Engineer: The target is carboxylesterase 2 from Burkholderiaceae.

Target sequence: MTALLTTIDVETAPNPEFAVILMHGLGADANDFVPLVPELRLGDLPAVRFVFPNATEMPVTGNNGYVMRAWYDILSFEGVNRQVDEAGLKASCERIRELIARENERGIPTSKIFLAGFSQGGAMTYTAGLTHPEKLAGLIVLSGYVPSPGLIDAAFSEANRDTPIFAAHGTQDPVLPIELALQGRDFALAHGCKLEWHTYPMQHSVCGEEVEALRVWLAARLRD

Starting binder: MVRLSDDDEDLDLDEDIDDFDEIIAELDDDIVLLKTDSNGRLFAFFFNKGGYNADPILVKSAEFTEDGRLHLELANGFELEPKVKKARRRR

Here is the predicted structure of the unmutated complex.
Amino acid sequence: MTALLTTIDVETAPNPEFAVILMHGLGADANDFVPLVPELRLGDLPAVRFVFPNATEMPVTGNNGYVMRAWYDILSFEGVNRQVDEAGLKASCERIRELIARENERGIPTSKIFLAGFSQGGAMTYTAGLTHPEKLAGLIVLSGYVPSPGLIDAAFSEANRDTPIFAAHGTQDPVLPIELALQGRDFALAHGCKLEWHTYPMQHSVCGEEVEALRVWLAARLRD
Amino acid sequence: MVRLSDDDEDLDLDEDIDDFDEIIAELDDDIVLLKTDSNGRLFAFFFNKGGYNADPILVKSAEFTEDGRLHLELANGFELEPKVKKARRRR
Repeated sequence: MTALLTTIDVETAPNPEFAVILMHGLGADANDFVPLVPELRLGDLPAVRFVFPNATEMPVTGNNGYVMRAWYDILSFEGVNRQVDEAGLKASCERIRELIARENERGIPTSKIFLAGFSQGGAMTYTAGLTHPEKLAGLIVLSGYVPSPGLIDAAFSEANRDTPIFAAHGTQDPVLPIELALQGRDFALAHGCKLEWHTYPMQHSVCGEEVEALRVWLAARLRD
Repeated sequence: MVRLSDDDEDLDLDEDIDDFDEIIAELDDDIVLLKTDSNGRLFAFFFNKGGYNADPILVKSAEFTEDGRLHLELANGFELEPKVKKARRRR
């Protein structure tokens, strides 16, 4: 039996009522977004456990086989469209469902769990979130896209059709061109998803205005 | 560490990207860190000044230009010209 992904957990206060599972981007690790927690300034709101899982290390084909932490292999970066290892993407979604189940065992129902991610982690957020059989509290997509619409179409979650989505992207992103993010947004909208869309004049990053917008969006969800 | 000048007075047009193992450059509000591995492959890392993002992408080609800039073509074909701030020569 494969062990759970390793995680860094950060709680905003004792006895968390909500959880956020936040997935890092390609080549990063669980530490990358830990500093986001204090930037969100959630101290007066219901307590949240932030869970930062580590993706496993693998050779990334699109990066000439260089070994790094990745949720799924990228077969080609050519053009706007990416070719990805769909079987690996699906397998990583199942690893995230195991973490959701652990939060349930730790007293947090799925309806109070957010999935979040940056870049490749944002792709995971769309894919795992929109195919998860139980309703989640929300999806947070930072500079992400939908790499395999077919995987979502095949197993689309009616429970999560109206789950709120926060999505943000840099208009000048050279790593994940905004056209890919727009395709992912439009795909979710075509399924009837409820999506709040933000853009900023930045590259492949998370800016201060984005963090403030996310704070406002998340605070509203934590209040009820 | 060998520092490249921001005003380009010391930039040698014959300098090769392969002479460096780390380059720090800027593009708007982002920091672009360029690192080479032991096989000479160049990777770009993009950081907002808050430090939240470290997605490496293989650099297909890199070439110093005038005015302390570096012309980059990324593995996805996207091109950019960040301004070099610091560079560390190989030992």

Analyst: Every structure and binding outcome here is a prediction from modeled complexes, not a measurement.

Engineer: Would a binder with L27N, F43H and F46H beat the starting design?

Analyst: Probably not; it is predicted to fall short. These strand residues originally touch the target: L27 at Q203, F43 at N63 and Y66, and F46 at P174 and V175. All three become more polar, which may weaken that packing, but the new design has no reliable placement to confirm it.

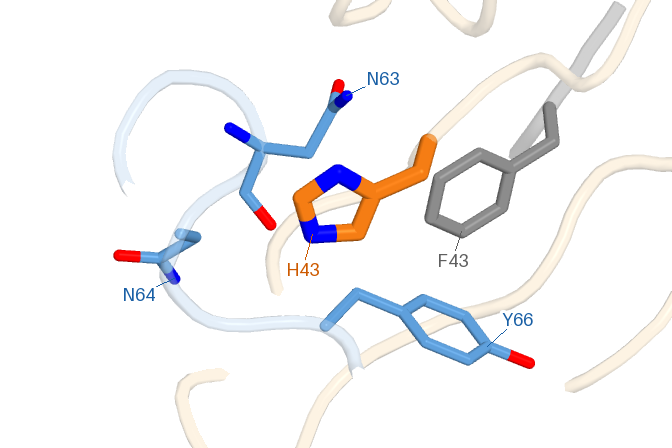
F43H beside target N63, N64 and Y66, with the old side chain gray, the new one orange and target residues blue. These views use one predicted model apiece and draw its polar contacts as dashes; only those that persist from model to model count as bonds in the text.

Engineer: After Y52F, A75Y and N76Q, does binding go down?

Analyst: No, predicted binding rises sharply, making this the running best. The binder shifts, and all three loop positions change contacts. Without its hydroxyl, F52 keeps target F33, L36 and V206 and adds P35 and V211, a greasy patch suited to a nonpolar ring. Y75 trades target F77 for N64. Q76 stays against target F77, giving up hydrogen bonds to the P174 and V175 backbone while its own backbone bonds to R82. The mutations share the credit.

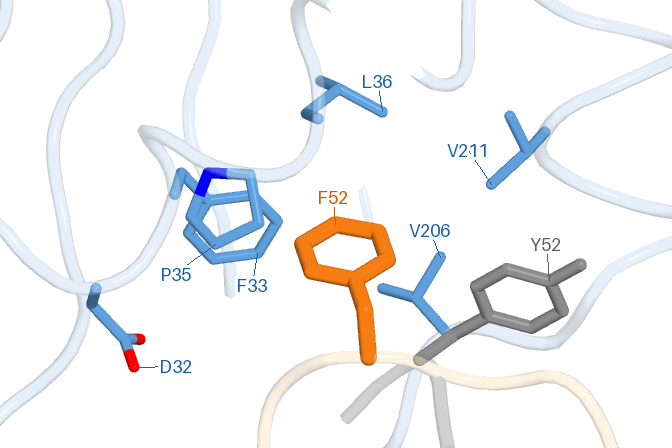
Y52F near target F33, P35, L36, V206 and V211, with the old binder overlaid on the new pose.

Engineer: Is binding impaired by adding N48S?

Analyst: Not at all; it is predicted to improve, and S48 is carried forward. In this loop, N48 rests against target C207. Serine keeps that contact, adds M202 and hydrogen-bonds to S205. Its small size may let the loop settle closer, since binder K49 also gains a backbone hydrogen bond with target G208.

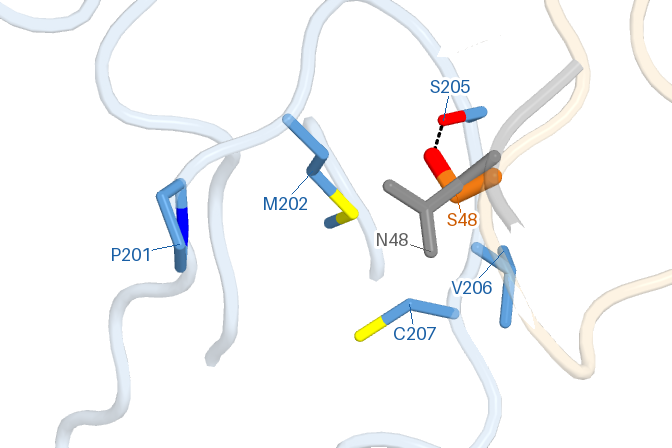
N48S beside target M202, S205 and C207.

Engineer: Would F46Q, N53Y and L80F make the binder better?

Analyst: Probably not; it looks far worse. In the running best, F46 lies against target P174, Q203 and H204, while in the loops N53 grazes target D32 and L80 touches P174. Losing one ring and adding two elsewhere could spoil the fit, though the new arrangement is too uncertain to say.

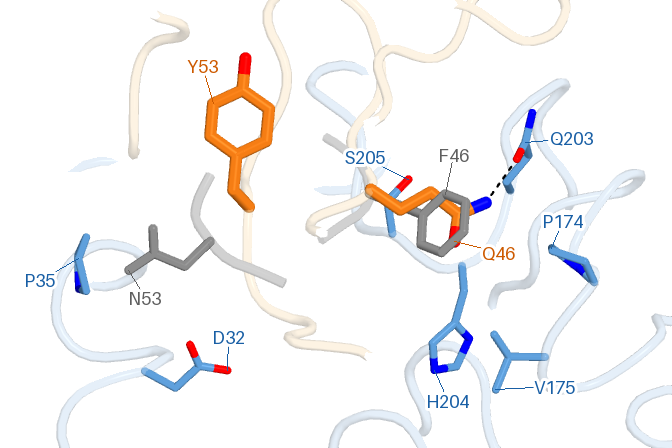
F46Q and N53Y near target D32, P174, Q203 and H204.

Engineer: Which direction does affinity move with F46M, N53D and P56L?

Analyst: Steeply downward, by prediction. The binder repositions, and M46 keeps only target Q203 of the ring's partners. D53 gains target F33, F118, S205 and V206, and loop residue 56 swaps target G27 and A28 for L26, N63 and M68. Those gains apparently cannot offset the losses, which include binder D30's hold on target M202 and Q203.

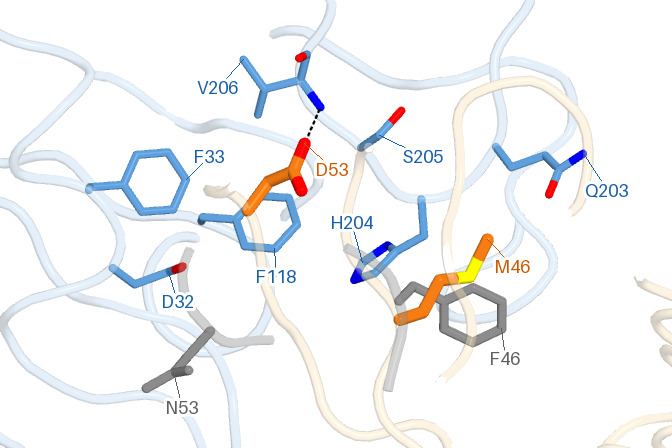
N53D and F46M near target F33, F118, Q203 and V206, with the old binder overlaid on the new pose.

Engineer: Is binding lower or higher after L27N, S48I and D55I?

Analyst: Much lower is the prediction, with no dependable pose. L27N shortens the nonpolar reach toward target Q203, and isoleucine cannot make S48's side-chain hydrogen bond to target S205. D55I removes a loop charge near target G25, F118 and the like-charged D32, but any relief fails to rescue the design.

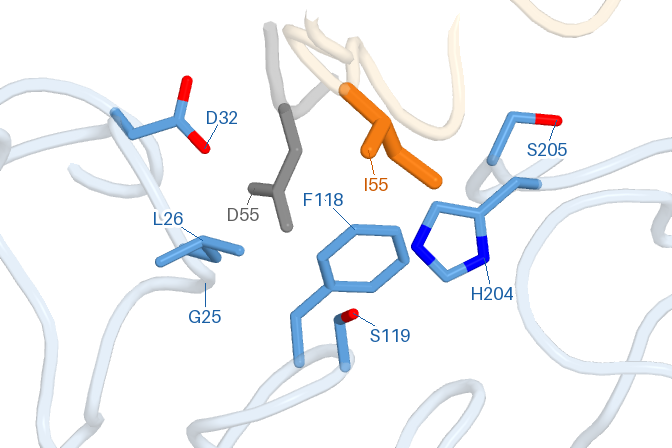
D55I near target G25, D32 and F118, with the variant overlaid on the earlier pose.

Engineer: Would a design with L27Y, N53L and L58I beat the running best?

Analyst: Probably not; it is expected to fall far short. Position 27 gains bulk beside target Q203, and 53 turns nonpolar near target D32. Loop residue L58, which sits against target N63 and Y66, now branches closer to its backbone. The placement is unresolved, so the cause is too.

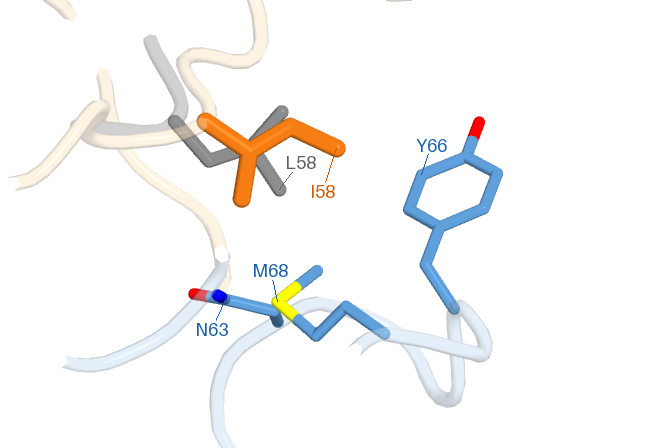
L58I beside target N63, Y66 and M68.

Engineer: Does binding go down after S48D alone?

Analyst: Yes, predicted binding drops a long way. Aspartate keeps target C207 but loses M202 and the S205 hydrogen bond, and it brings a negative charge close to target E209. Binder K49's bond to target G208 also disappears. Repulsion and a poorer fit are the likely reasons.

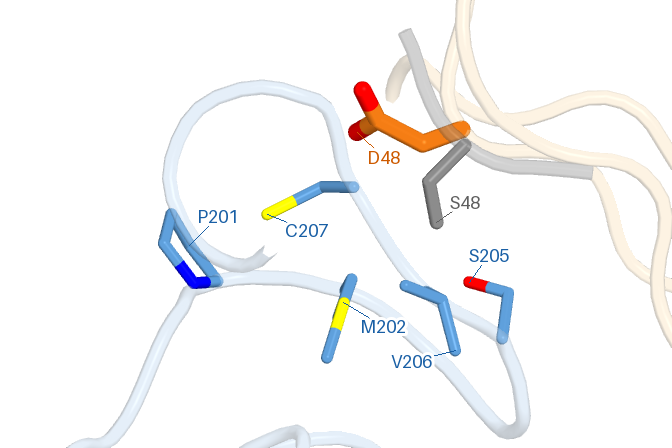
S48D beside target M202, S205 and C207.

Engineer: Is binding impaired by F52H, Y75A and Q76N?

Analyst: Yes, severely, according to the prediction. The binder shifts, and positions 75 and 76 recover their starting residues and contacts, with A75 on target F77 and N76 bonded to the P174 and V175 backbone. H52 bonds to target D32's backbone but leaves F33, L36 and V206. Trading that hydrophobic packing for a polar contact plausibly contributes.

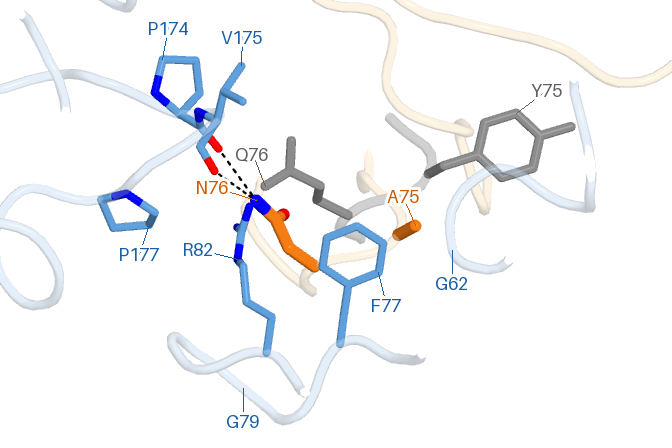
Q76N and Y75A near target F77, R82, P174 and V175.

Engineer: Would R41Y, D55S and L58F make the binder better?

Analyst: Probably not; it looks worse. On its strand, Y41 touches target Y66 just as arginine does. S55 keeps target G25 and F118, sheds the charge near D32 and hydrogen-bonds to G25's backbone. F58 retains target Y66 but exchanges N63 for M68. These contacts offer no clear reason for the decline.

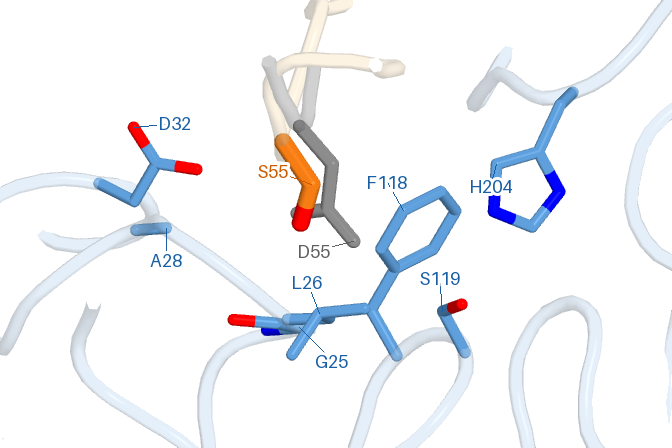
D55S near target G25, D32 and F118.

Engineer: Which way does affinity move with F78V?

Analyst: Predicted affinity stays put, so the running best keeps F78. This loop ring touches target P174 and P177, whereas valine reaches only P174. Nearby, binder Y75 gains target F77, and binder Q76 loses its bond to target R82. A smaller hydrophobic side chain seems sufficient here.

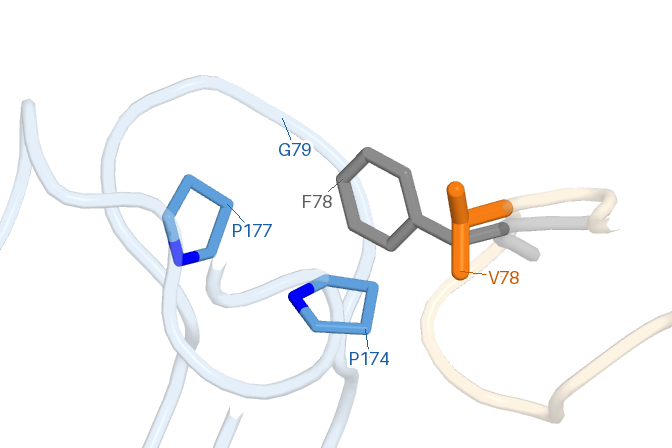
F78V beside target P174 and P177.

Engineer: Is binding lower or higher after D55E?

Analyst: Neither; it is predicted to be essentially the same, and D55 stays. The longer glutamate keeps target G25 and F118 and adds hydrogen bonds to S119, H204 and the L26 backbone. The cost of taking a charge out of water may cancel their benefit.

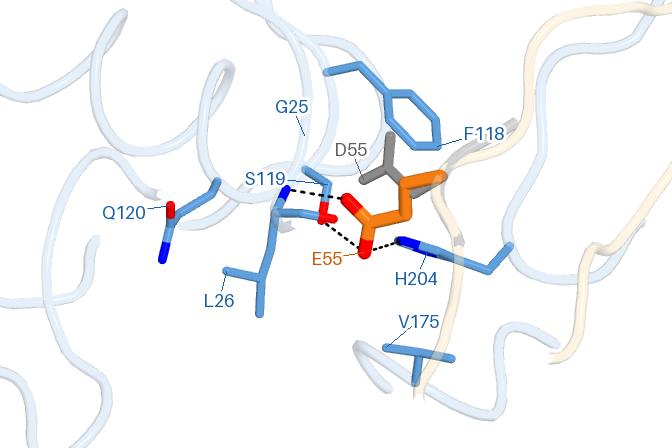
D55E near target L26, F118, S119 and H204.

Engineer: Would a design with F46L, D55Q and L80E beat the running best?

Analyst: Probably not; it is predicted to trail badly, without a trustworthy pose. It removes the ring against target P174, Q203 and H204, neutralizes the residue beside target F118, and replaces leucine with a charge at target P174. Proline's ring generally suits a nonpolar partner, but no single mutation can be blamed.

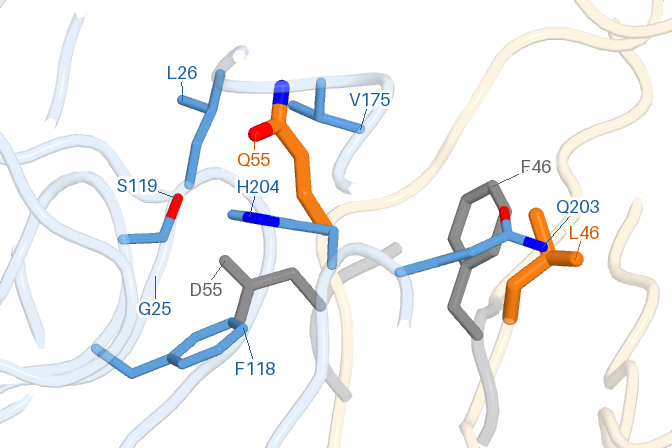
D55Q and F46L near target F118, Q203 and H204.

Engineer: After R41M, F46T and F52S, does binding go down?

Analyst: Yes, a large fall is predicted. R41M removes a charge beside target Y66. Small polar residues replace the rings that cover target P174, Q203 and H204, and F33, L36 and V206. Lost packing is a reasonable guess, though where this design sits is unclear.

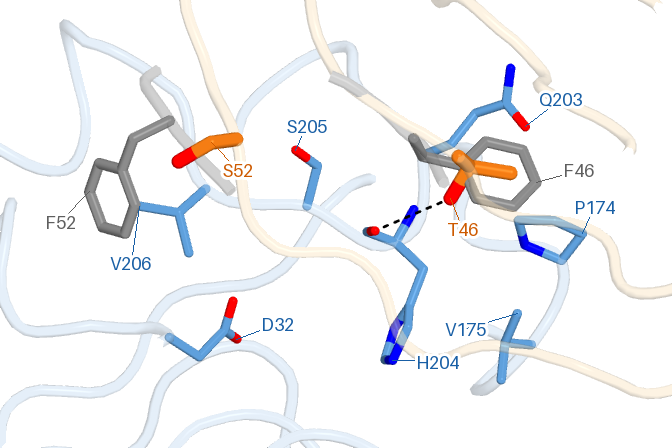
F52S and F46T near target P174, Q203, H204 and V206.

Engineer: Is binding impaired by F46L, F78N and L80F?

Analyst: Yes, it is predicted to weaken. L46 keeps target P174 but loses Q203 and H204. N78 replaces packing on the target's prolines with a hydrogen bond to P174's backbone, and F80 touches target P174 and Q203. Binder L27 and D30 also lose contacts with target Q203, so a ring at 80 apparently does not make up for the losses.

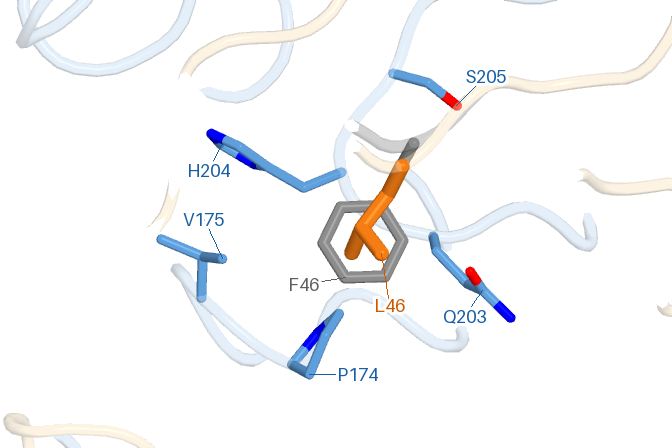
F46L beside target P174, Q203 and H204.

Engineer: Would E15F, Y75A and Q76G make the binder better?

Analyst: Probably not; it looks much worse, and its position on the target is uncertain. Loop residue E15 has no lasting target contact to begin with. The other mutations strip away side chains that meet target N64, F77, V175 and R82, and glycine may also loosen that loop.

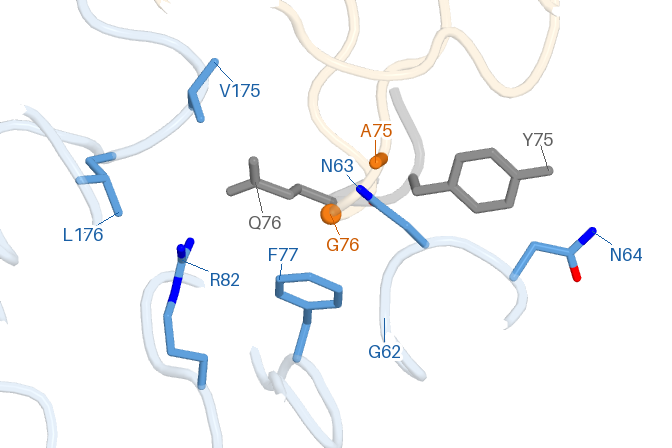
Q76G and Y75A near target N64, F77, R82 and V175, with the variant overlaid on the earlier pose.

Engineer: Which direction does affinity move with F47Q, S48V and G51W?

Analyst: Far downward, in the prediction. Strand residue 47 loses its faint contact with target S205. V48 touches target S205 without hydrogen-bonding and leaves M202 and C207. In the same loop, G51 only brushes target V206, C207 and G208, while tryptophan reaches L36, E39 and V211. Binder K49's bond to target G208 goes, suggesting the extra bulk displaces the loop.

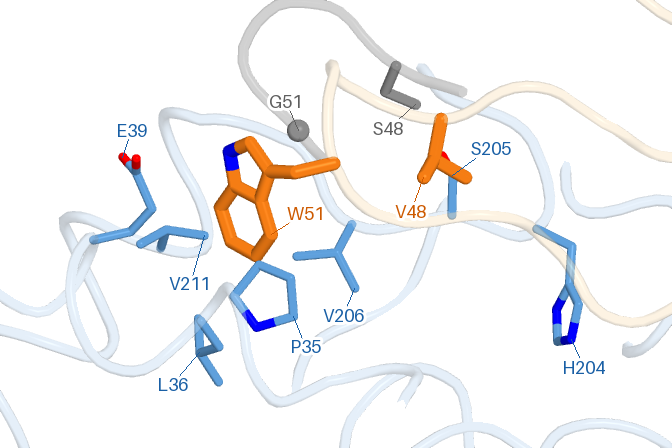
S48V and G51W near target L36, E39, S205 and V211.

Engineer: Is binding lower or higher after A54K, I57N and Q76M?

Analyst: Higher, by prediction, so all three loop mutations are kept. A54 only skims target D32 and H204, whereas K54 bonds to D32 through its backbone. N57 gives up most of isoleucine's contact with target V175. M76 keeps target F77 and trades V175 and R82 for L26, G62, N63 and I74. Flexible, nonpolar methionine suits that partly hydrophobic pocket, though its contribution is not isolated.

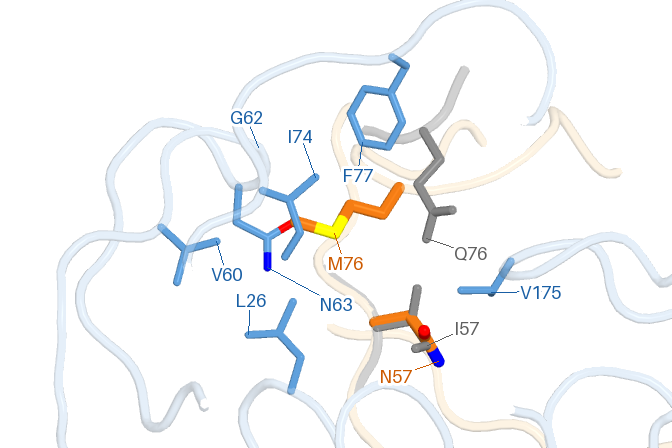
Q76M and I57N near target L26, I74, F77 and V175.

Engineer: Which design is best overall?

Analyst: That last one, predicted to bind far better than the start, with a confidently modeled interface. It carries N48S, Y52F, A54K, I57N, A75Y and N76M.

Final binder: MVRLSDDDEDLDLDEDIDDFDEIIAELDDDIVLLKTDSNGRLFAFFFSKGGFNKDPNLVKSAEFTEDGRLHLELYMGFELEPKVKKARRRR

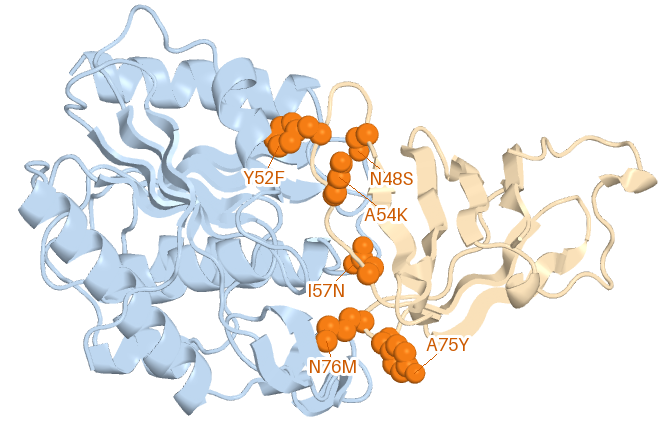
The final complex, with the target pale blue, the binder pale orange and side chains that differ from the start as orange spheres.

Engineer: What does this target want from a binder?

Analyst: The predictions favor a small, neutral hydrogen-bonding residue at binder position 48, beside target M202, S205 and C207. Serine there has the clearest support, while aspartate near target E209 is one to avoid.

They also favor phenylalanine at 52 against target F33, P35 and L36, tyrosine at 75 against N63 and N64, and methionine at 76 among L26, I74 and F77. Binder F46 is worth keeping against target P174, Q203 and H204, as are L27 and D30 at target Q203. Every design replacing F46 or L27 fares worse, although the evidence for all these positions comes from combined mutations or contacts alone.

Position 78 tolerates valine and 55 tolerates glutamate, neither with a predicted gain. The predictions discourage crowding the loop at 48 and 51 or swapping the packed rings at 46 and 52 for polar groups, and extra hydrogen bonds alone do not assure an improvement.